Client: The target is a PqqD family protein from Coriobacteriales: MSTSTIHTMNSPAPRREVPMKIAKGFVRRAVGDSYMVVPVGMRTQDIPGVIALSETGDFIWRKLENGATEEELVDALLVEYDVDRQRAEAGVRGFVAELADKGWLED

The starting nanobody is: EVQLVESGGGLVQPGGSLRLSCAASGGFSPGDIVGWFRQAPGKEREFVAAINVGSGSTAYADSVKGRFTISADNSKNTAYLQMNSLKPEDTAVYYCAKAGGNFADDWGQGTLVTVSS

Predicted structure:
């Protein structure tokens, strides 16, 4: 009788299909061709300053203000910018991971 | 680590002027944004003005346009907020903040501005 190894691996996280949205308590301000995000209300208690965003960071943030999946963010970047999918996916994943780590996405 | 120190607050009558300073101990880098914010007792902190220290581009809250002017002197590592035609509703603690890269530096300690007769 042979013993087989059973691999139980979860599929890629279904979180790509769930829309993500920026948590409340932020206001965006353009300063020339630069952007900053300002915590307001109760958010000022846990964020000690303001956030600078790159042009593409601002683009993603704006999409997240209305809610978007990771796939929707990637597709939007590919339409708006001259980037390949691999770079867009990496950028979105990194940006979203940072927001999630900081608790700036709605639960 | 860069530290920001606000100064120039005080008591002033309506219609008066003050100039606030925001000194950055580590200086400014191209692309840094320096912003002024204010918080009155019992109210939320609100945006007042910002400047991109490299380009000189500025932004103002509607409530202060035409009365306040933000500027920067990179040789002195200092940003300024010139406040003219002050009103009682301008009474607040004023904070500066510097934002570079994707995440903000710490707020300054704040300087109190009181506009009262």
């Amino acid at each position: 009788m042979s013993t087989s190894t059973i691999h139980t691996m979860n599929s890629p996280a279904p979180r790509r299909e769930v829309p993500m949205k920026i948590a409340k308590g932020f206001v965006r301000r353009a300063v020339g061709d630069s952007y900053m995000v300002v915590p307001v209300g109760m958010r000022t208690q846990d964020i000690p300053g303001v956030i600078a965003l790159s042009e593409t960071g601002d683009f993603i943030w704006r999409k997240l203000e209305n809610g978007a999946t990771e796939e929707e963010l990637v597709d939007a970047l590919l339409v708006e910018y001259d980037v390949d999918r691999q770079r867009a996916e990496a950028g979105v994943r990194g940006f979203v991971a940072e927001l999630a780590d900081k608790g700036w996405l709605e639960d | 680590e860069v530290q920001l120190v606000e100064s120039g607050g005080g008591l002033v009558q309506p219609g008066g002027s003050l100039r606030l300073s925001c000194a950055a101990s580590g200086g400014f880098s191209p692309g840094d944004i320096v912003g002024w914010f204010r918080q009155a007792p019992g109210k939320e902190r609100e945006f007042v003005a910002a400047i991109n220290v490299g380009s000189g581009s500025t932004a103002y809250a509607d409530s202060v346009k035409g009365r306040f002017t933000i500027s920067a002197d990179n040789s002195k590592n200092t940003a300024y907020l010139q406040m003219n035609s002050l009103k009682p509703e301008d009474t607040a603690v004023y904070y500066c903040a510097k934002a570079g890269g994707n995440f903000a530096d710490d707020w300054g300690q704040g300087t109190l501005v009181t506009v009262s007769s």

Consultant: All structures and binding effects here are predictions, not measurements, and may be mistaken.

Client: Numbering the nanobody sequentially, what do N102L and D105S do in CDR3?

Consultant: The starting design has no reliable pose, so neither Asn102 nor Asp105 has assignable contacts. Computed binding stays about level. The mutant is equally hard to place, and we keep the starting design.

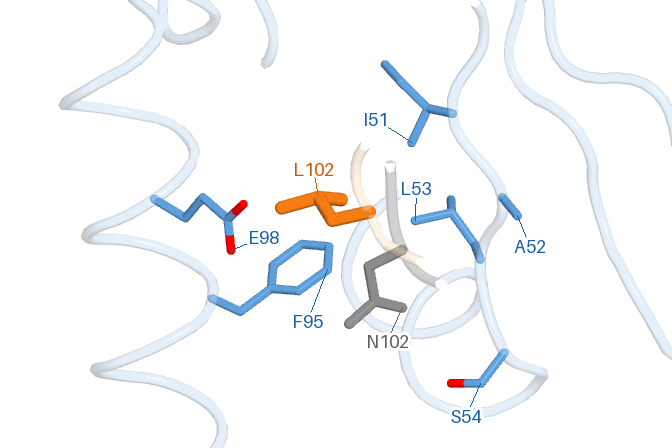
N102L near target Ile51, Phe95 and Glu98, with the old side chain gray, the new one orange and target residues blue. Throughout, dashed lines are the polar contacts of just the one model drawn; the discussion ignores those that don't recur across predictions.

Client: What about I51N in CDR2 with D106E in CDR3?

Consultant: Again, the old residues have no defined partners. Computed binding hardly moves, and no dependable pose emerges to interpret.

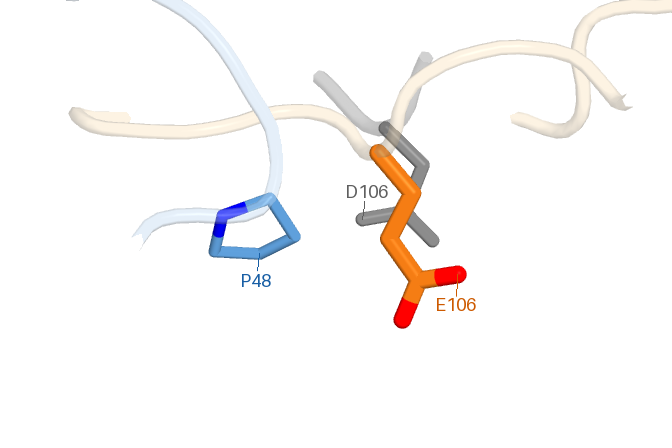
D106E beside target Pro48.

Client: And N102T with F103Y?

Consultant: These CDR3 neighbors also lack assignable contacts. There is no real change in computed binding. Both new side chains offer hydroxyls, but the pose stays uncertain, so neither is kept.

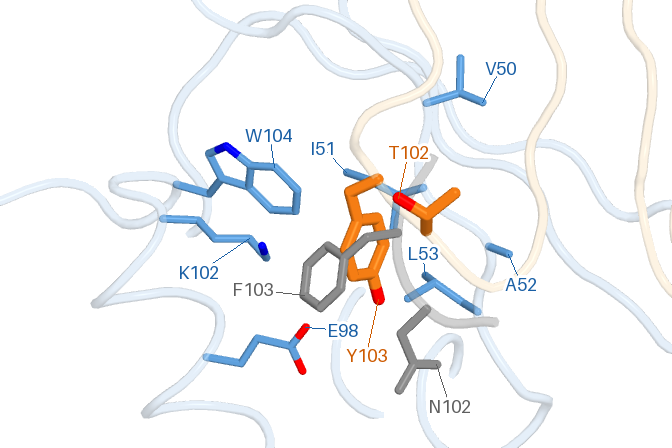
F103Y and N102T near target Ile51, Glu98, Lys102 and Trp104.

Client: How about S55T in CDR2 with F103E?

Consultant: Ser55 and Phe103 have no established partners either. Computed binding goes up, making this mutant the current lead. A pose emerges in which Glu103 grazes target Val50, Ile51, Ala52 and Glu98, while Thr55 makes no consistent contact. That hints at Glu103, but such light contacts explain little and the edits are not separated.

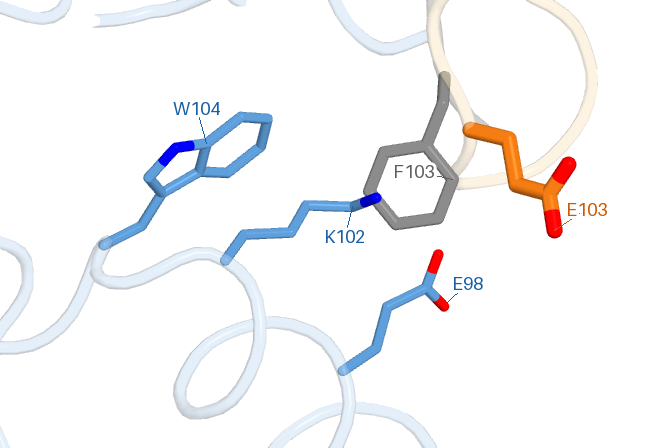
F103E near target Glu98, Lys102 and Trp104.

Client: What happens with N102R and A104G?

Consultant: In CDR3, Asn102 rests against target Phe95, and Ala104 against target Gly49, Val50 and Ile51. Computed binding is about the same, so the current lead stands. Neither new residue holds a contact, and binder Ala99 leaves target Ile51. Two gains may compensate: binder Asn52 hydrogen-bonds to target Ser34, and binder Glu103 forms a salt bridge with target Lys102.

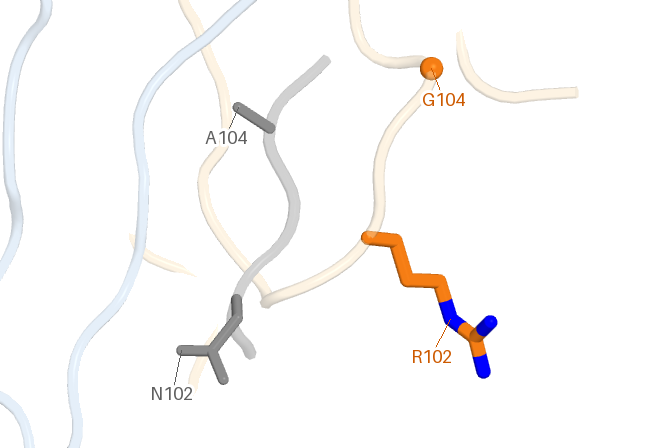
A104G and N102R, with the old binder overlaid on the new pose and no target residue close enough to draw.

Client: And I51V alone?

Consultant: The binder's Ile51, in CDR2, only brushes target Val31. Computed binding holds steady. Valine brushes the same residue, suggesting that the extra carbon contributes little. The edit is not kept.

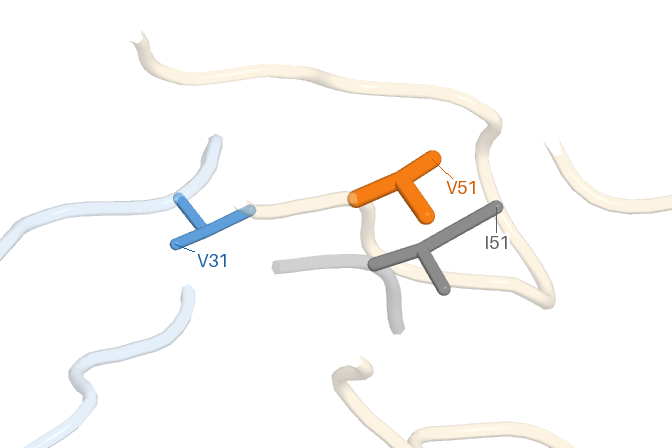
I51V beside target Val31.

Client: What do S57I and D105R do?

Consultant: Ser57 in CDR2 sits against target Val31, while Asp105 skims target Pro48 and Gly49. Computed binding goes down. The pose becomes unreliable, and whether added bulk or reversed charge is responsible remains unclear.

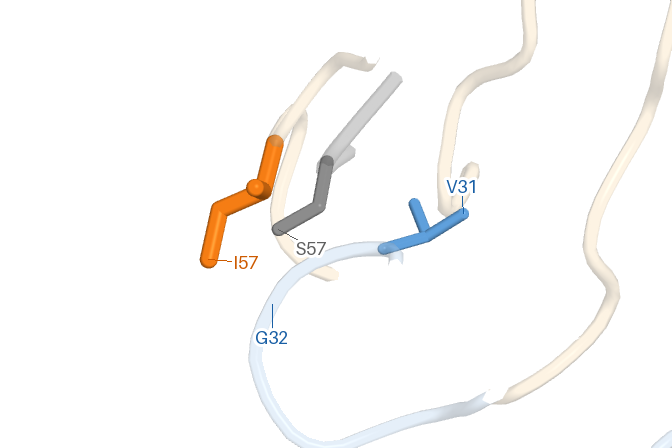
S57I near target Val31 and Gly32.

Client: What about N102L with A104P?

Consultant: Asn102 lies against target Phe95, and Ala104 along target Gly49, Val50 and Ile51. Computed binding goes up sharply, and this becomes the current lead. Leu102 reaches target Phe95, Glu98 and Trp104, while Pro104 adds target Ile47 to alanine's contacts. The binder's Asn52 also hydrogen-bonds to target Ser34, and its Glu103 pairs with target Lys102.

Leucine plausibly suits the aromatic patch, and proline may stiffen the loop while covering nonpolar surface. Neither earns sole credit. N102L with D105S did not help the starting design, so context seems to matter.

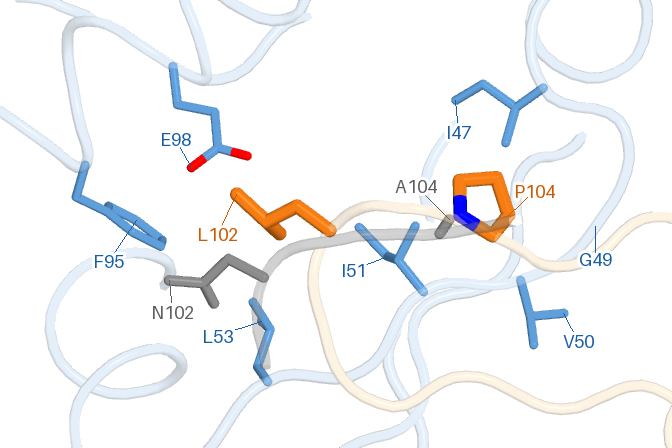
N102L and A104P near target Ile47, Val50, Ile51, Phe95 and Glu98.

Client: How does I33T fare?

Consultant: Ile33 in CDR1 nestles against target Val31, Ser34, Tyr35 and Met36. Computed binding goes down steeply. Threonine keeps Val31 and Met36 and hydrogen-bonds to Ser34, but loses Tyr35. Binder Ala50 gains target Val31, while binder Phe47 leaves target Met36. The hydrogen bond apparently cannot replace the lost hydrophobic packing.

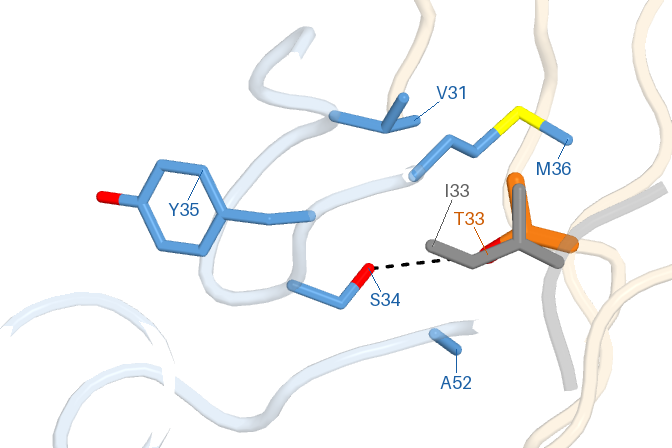
I33T among target Val31, Ser34, Tyr35 and Met36.

Client: And E103R with P104A?

Consultant: Glu103 bridges to target Lys102, though it also sits near the like-charged target Glu98. Pro104 covers target Ile47, Gly49, Val50 and Ile51. With both replaced, computed binding goes down. Arg103 merely grazes Val50, and Ala104 retains only Gly49 and Val50. Losing the salt bridge, the packing or both could explain it.

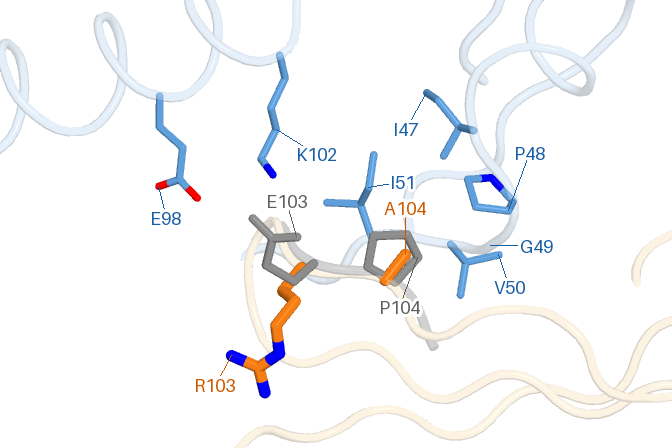
P104A and E103R near target Ile47, Val50, Ile51, Glu98 and Lys102.

Client: What does D106Y do?

Consultant: Asp106 in CDR3 leans on target Pro48. Computed binding goes down here. Tyrosine touches the same proline and gains no other partner, so the contacts do not explain the drop.

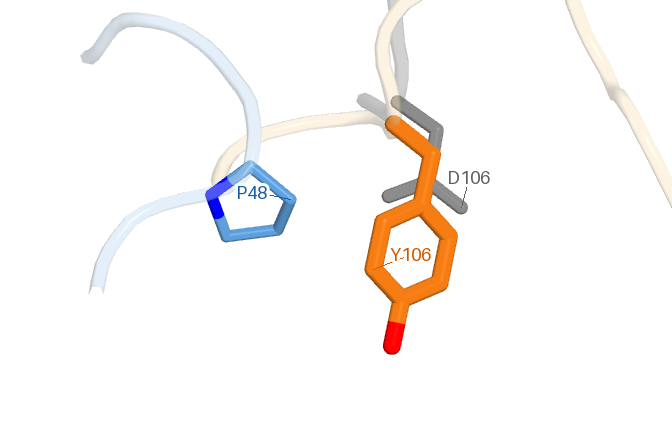
D106Y beside target Pro48.

Client: How about S57N?

Consultant: In the current lead, Ser57 lightly touches target Val31 and Gly32. Computed binding is essentially unchanged. Asparagine settles against Gly32, apparently to no advantage, so serine stays.

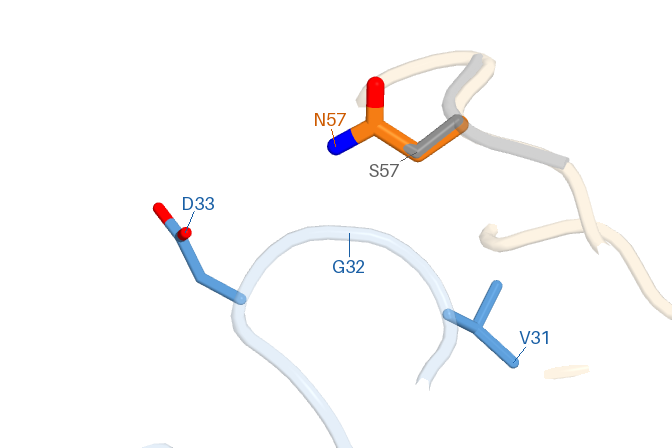
S57N near target Val31, Gly32 and Asp33.

Client: And S57H?

Consultant: That replaces the same lightly engaged serine. Again, computed binding stays level. Histidine rests on target Gly32, and binder Asn52 loses its hydrogen bond to target Ser34. This edge position seems tolerant of polar replacements, and the current lead stands.

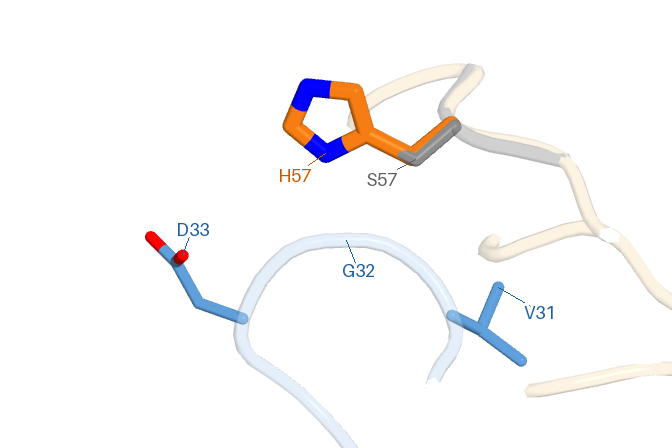
S57H near target Val31, Gly32 and Asp33.

Client: What about E103Y?

Consultant: Glu103 sits between an attraction to target Lys102 and a possible repulsion from target Glu98. Computed binding goes down a long way. Tyrosine hydrogen-bonds to Glu98 and lies against Lys102, which also gains a hydrogen bond to the backbone of binder Leu102. Since this edit stands alone, it suggests the salt bridge is worth more than those replacements, despite the neighboring acid.

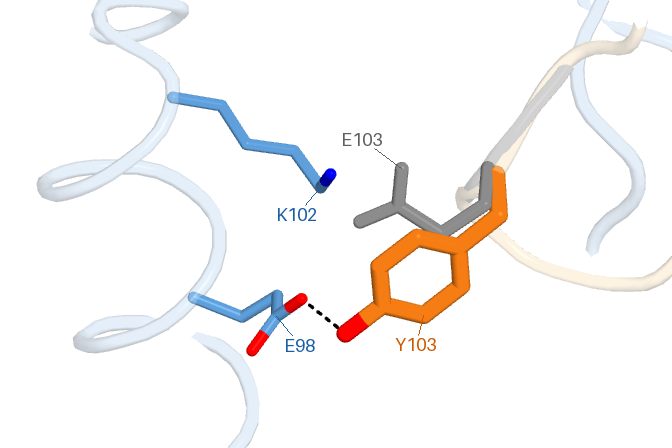
E103Y beside target Glu98 and Lys102.

Client: And L102I?

Consultant: The binder's Leu102 fits against target Phe95, Glu98 and Trp104. Computed binding goes down markedly. Isoleucine touches target Ile51, Glu98, Lys102 and Trp104 but misses Phe95. Binder Pro104 loses target Val50 and Ile51, and the hydrogen bond from binder Asn52 to target Ser34 disappears. Branching nearer the backbone probably shifts the loop, so shape matters as well as hydrophobicity.

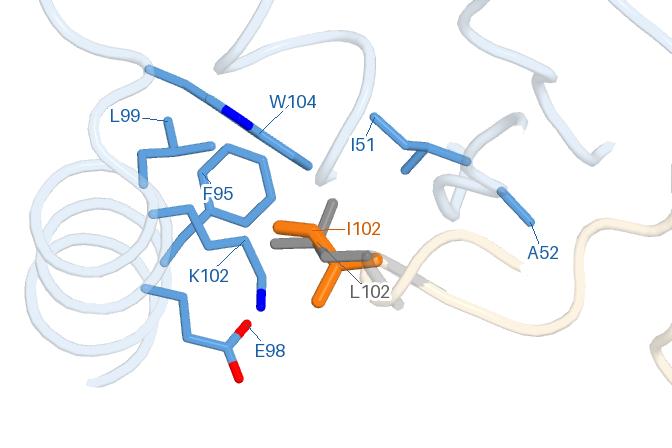
L102I among target Ile51, Phe95, Glu98, Lys102 and Trp104.

Client: What do A50Y and K98L do?

Consultant: The binder's Ala50, in CDR2, contacts target Met36, and its Lys98, in CDR3, just reaches target Val50. Computed binding goes down heavily. No reliable pose remains. Tyrosine may crowd a space suited to alanine, though losing lysine could also matter.

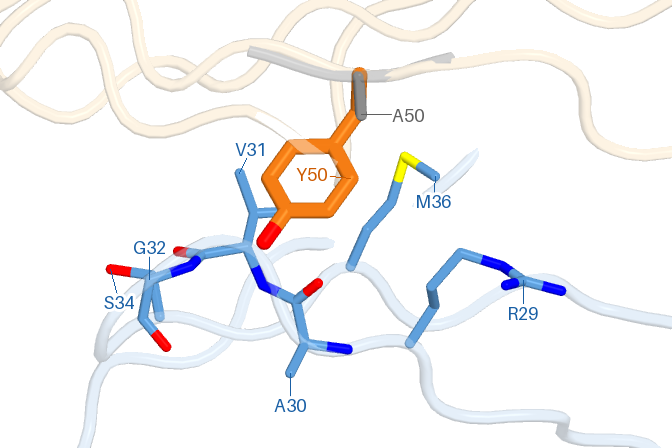
A50Y overlaid on the earlier design's pose, near target Arg29, Val31, Ser34 and Met36.

Client: And A50F with K98S?

Consultant: The same contacts are involved, with target Met36 and Val50 respectively. Once more, computed binding goes down sharply. The pose is again uncertain. Both mutants add a ring at binder position 50 and remove Lys98, so crowding remains plausible but unproven.

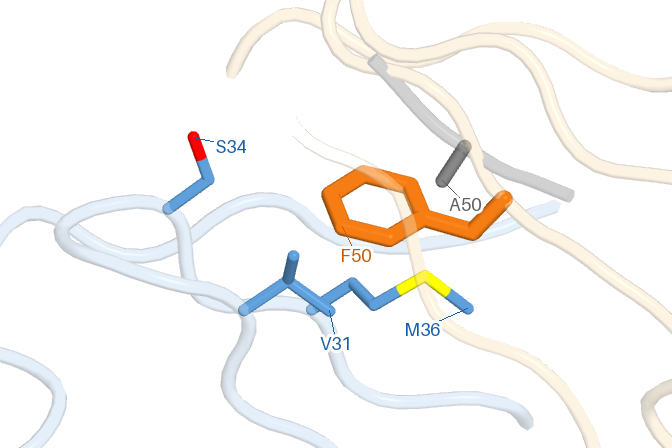
A50F near target Val31, Ser34 and Met36.

Client: How about L102E with P104D?

Consultant: Leu102 meets target Phe95, Glu98 and Trp104, while Pro104 covers target Ile47 and Gly49 through Ile51. Computed binding goes down by a wide margin. The mutant cannot be placed reliably. Burying acids against largely nonpolar surfaces is probably costly, particularly with target Glu98 nearby.

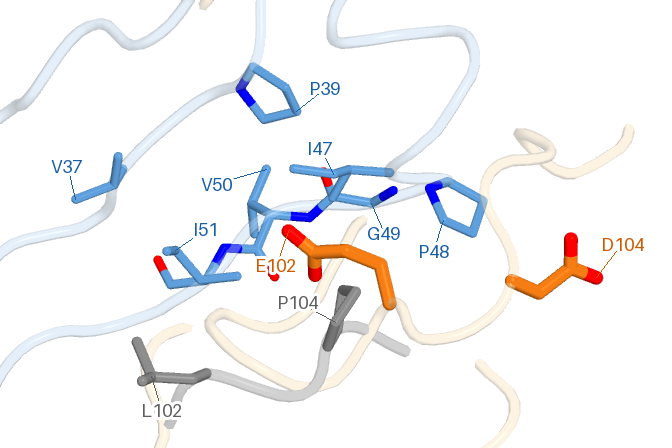
L102E and P104D overlaid on the earlier design's pose, near target Ile47, Pro48, Val50 and Ile51.

Client: What does I33L do?

Consultant: Ile33 contacts target Val31, Ser34, Tyr35 and Met36. Computed binding goes up, and this mutant becomes the current lead. Leucine keeps those partners and adds target Ala52, although binder Phe47 leaves target Met36 and binder Asn52 loses its hydrogen bond to target Ser34. Together with the threonine result, this suggests a hydrophobic site that leucine's shape fills better.

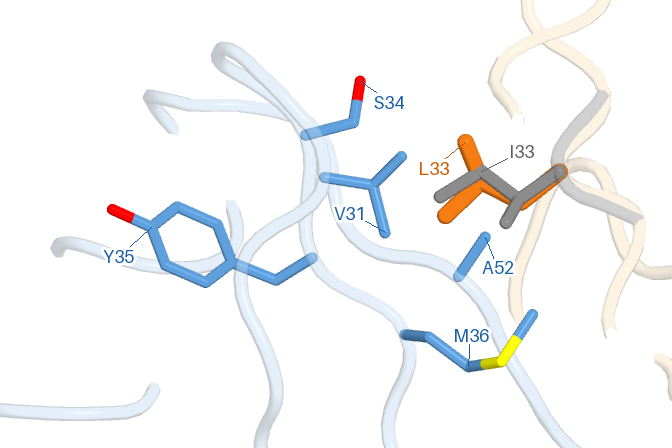
I33L among target Val31, Ser34, Tyr35, Met36 and Ala52.

Client: Which design is best overall?

Consultant: The one carrying I33L, S55T, N102L, F103E and A104P. Its computed binding is far above the start's, and its interface is confidently predicted. Its sequence is: EVQLVESGGGLVQPGGSLRLSCAASGGFSPGDLVGWFRQAPGKEREFVAAINVGTGSTAYADSVKGRFTISADNSKNTAYLQMNSLKPEDTAVYYCAKAGGLEPDDWGQGTLVTVSS

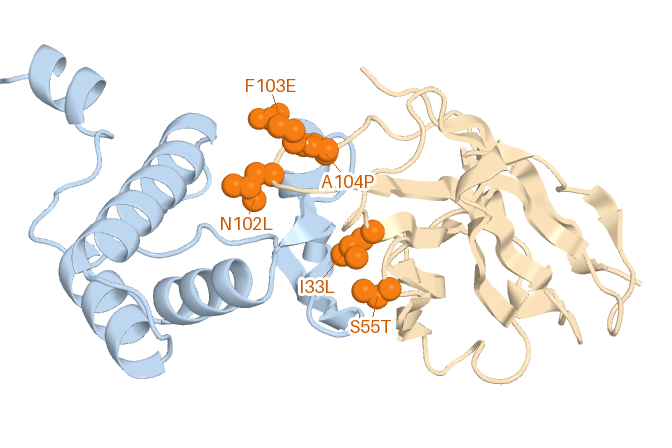
The final complex, with the target pale blue, the binder pale orange and side chains that differ from the start as orange spheres.

Client: What does this target want from a binder?

Consultant: The predictions favor hydrophobic side chains of the right shape, supported by a salt bridge. On the binder, that means Leu33 against the target strands around Val31, Tyr35 and Met36, and Leu102 against target Ile51, Phe95 and Trp104. Pro104 covers the target's Ile47 to Ile51 stretch, and Glu103 pairs with target Lys102.

Other support comes from unedited residues. Binder Phe37, Ala97, Ala99 and Trp107 surround target Val50, while binder Gly101 and Trp107 make backbone hydrogen bonds to target Ala52 and Pro48, respectively.

The predictions argue against threonine at binder position 33, isoleucine at 102, tyrosine at 103 or 106, and acids at 102 and 104 together. Rings at binder position 50 combined with loss of Lys98 also fare poorly. Modest edits at binder positions 51 and 57 offer little, so the favored approach is to fit the nonpolar patches closely while preserving the salt bridge.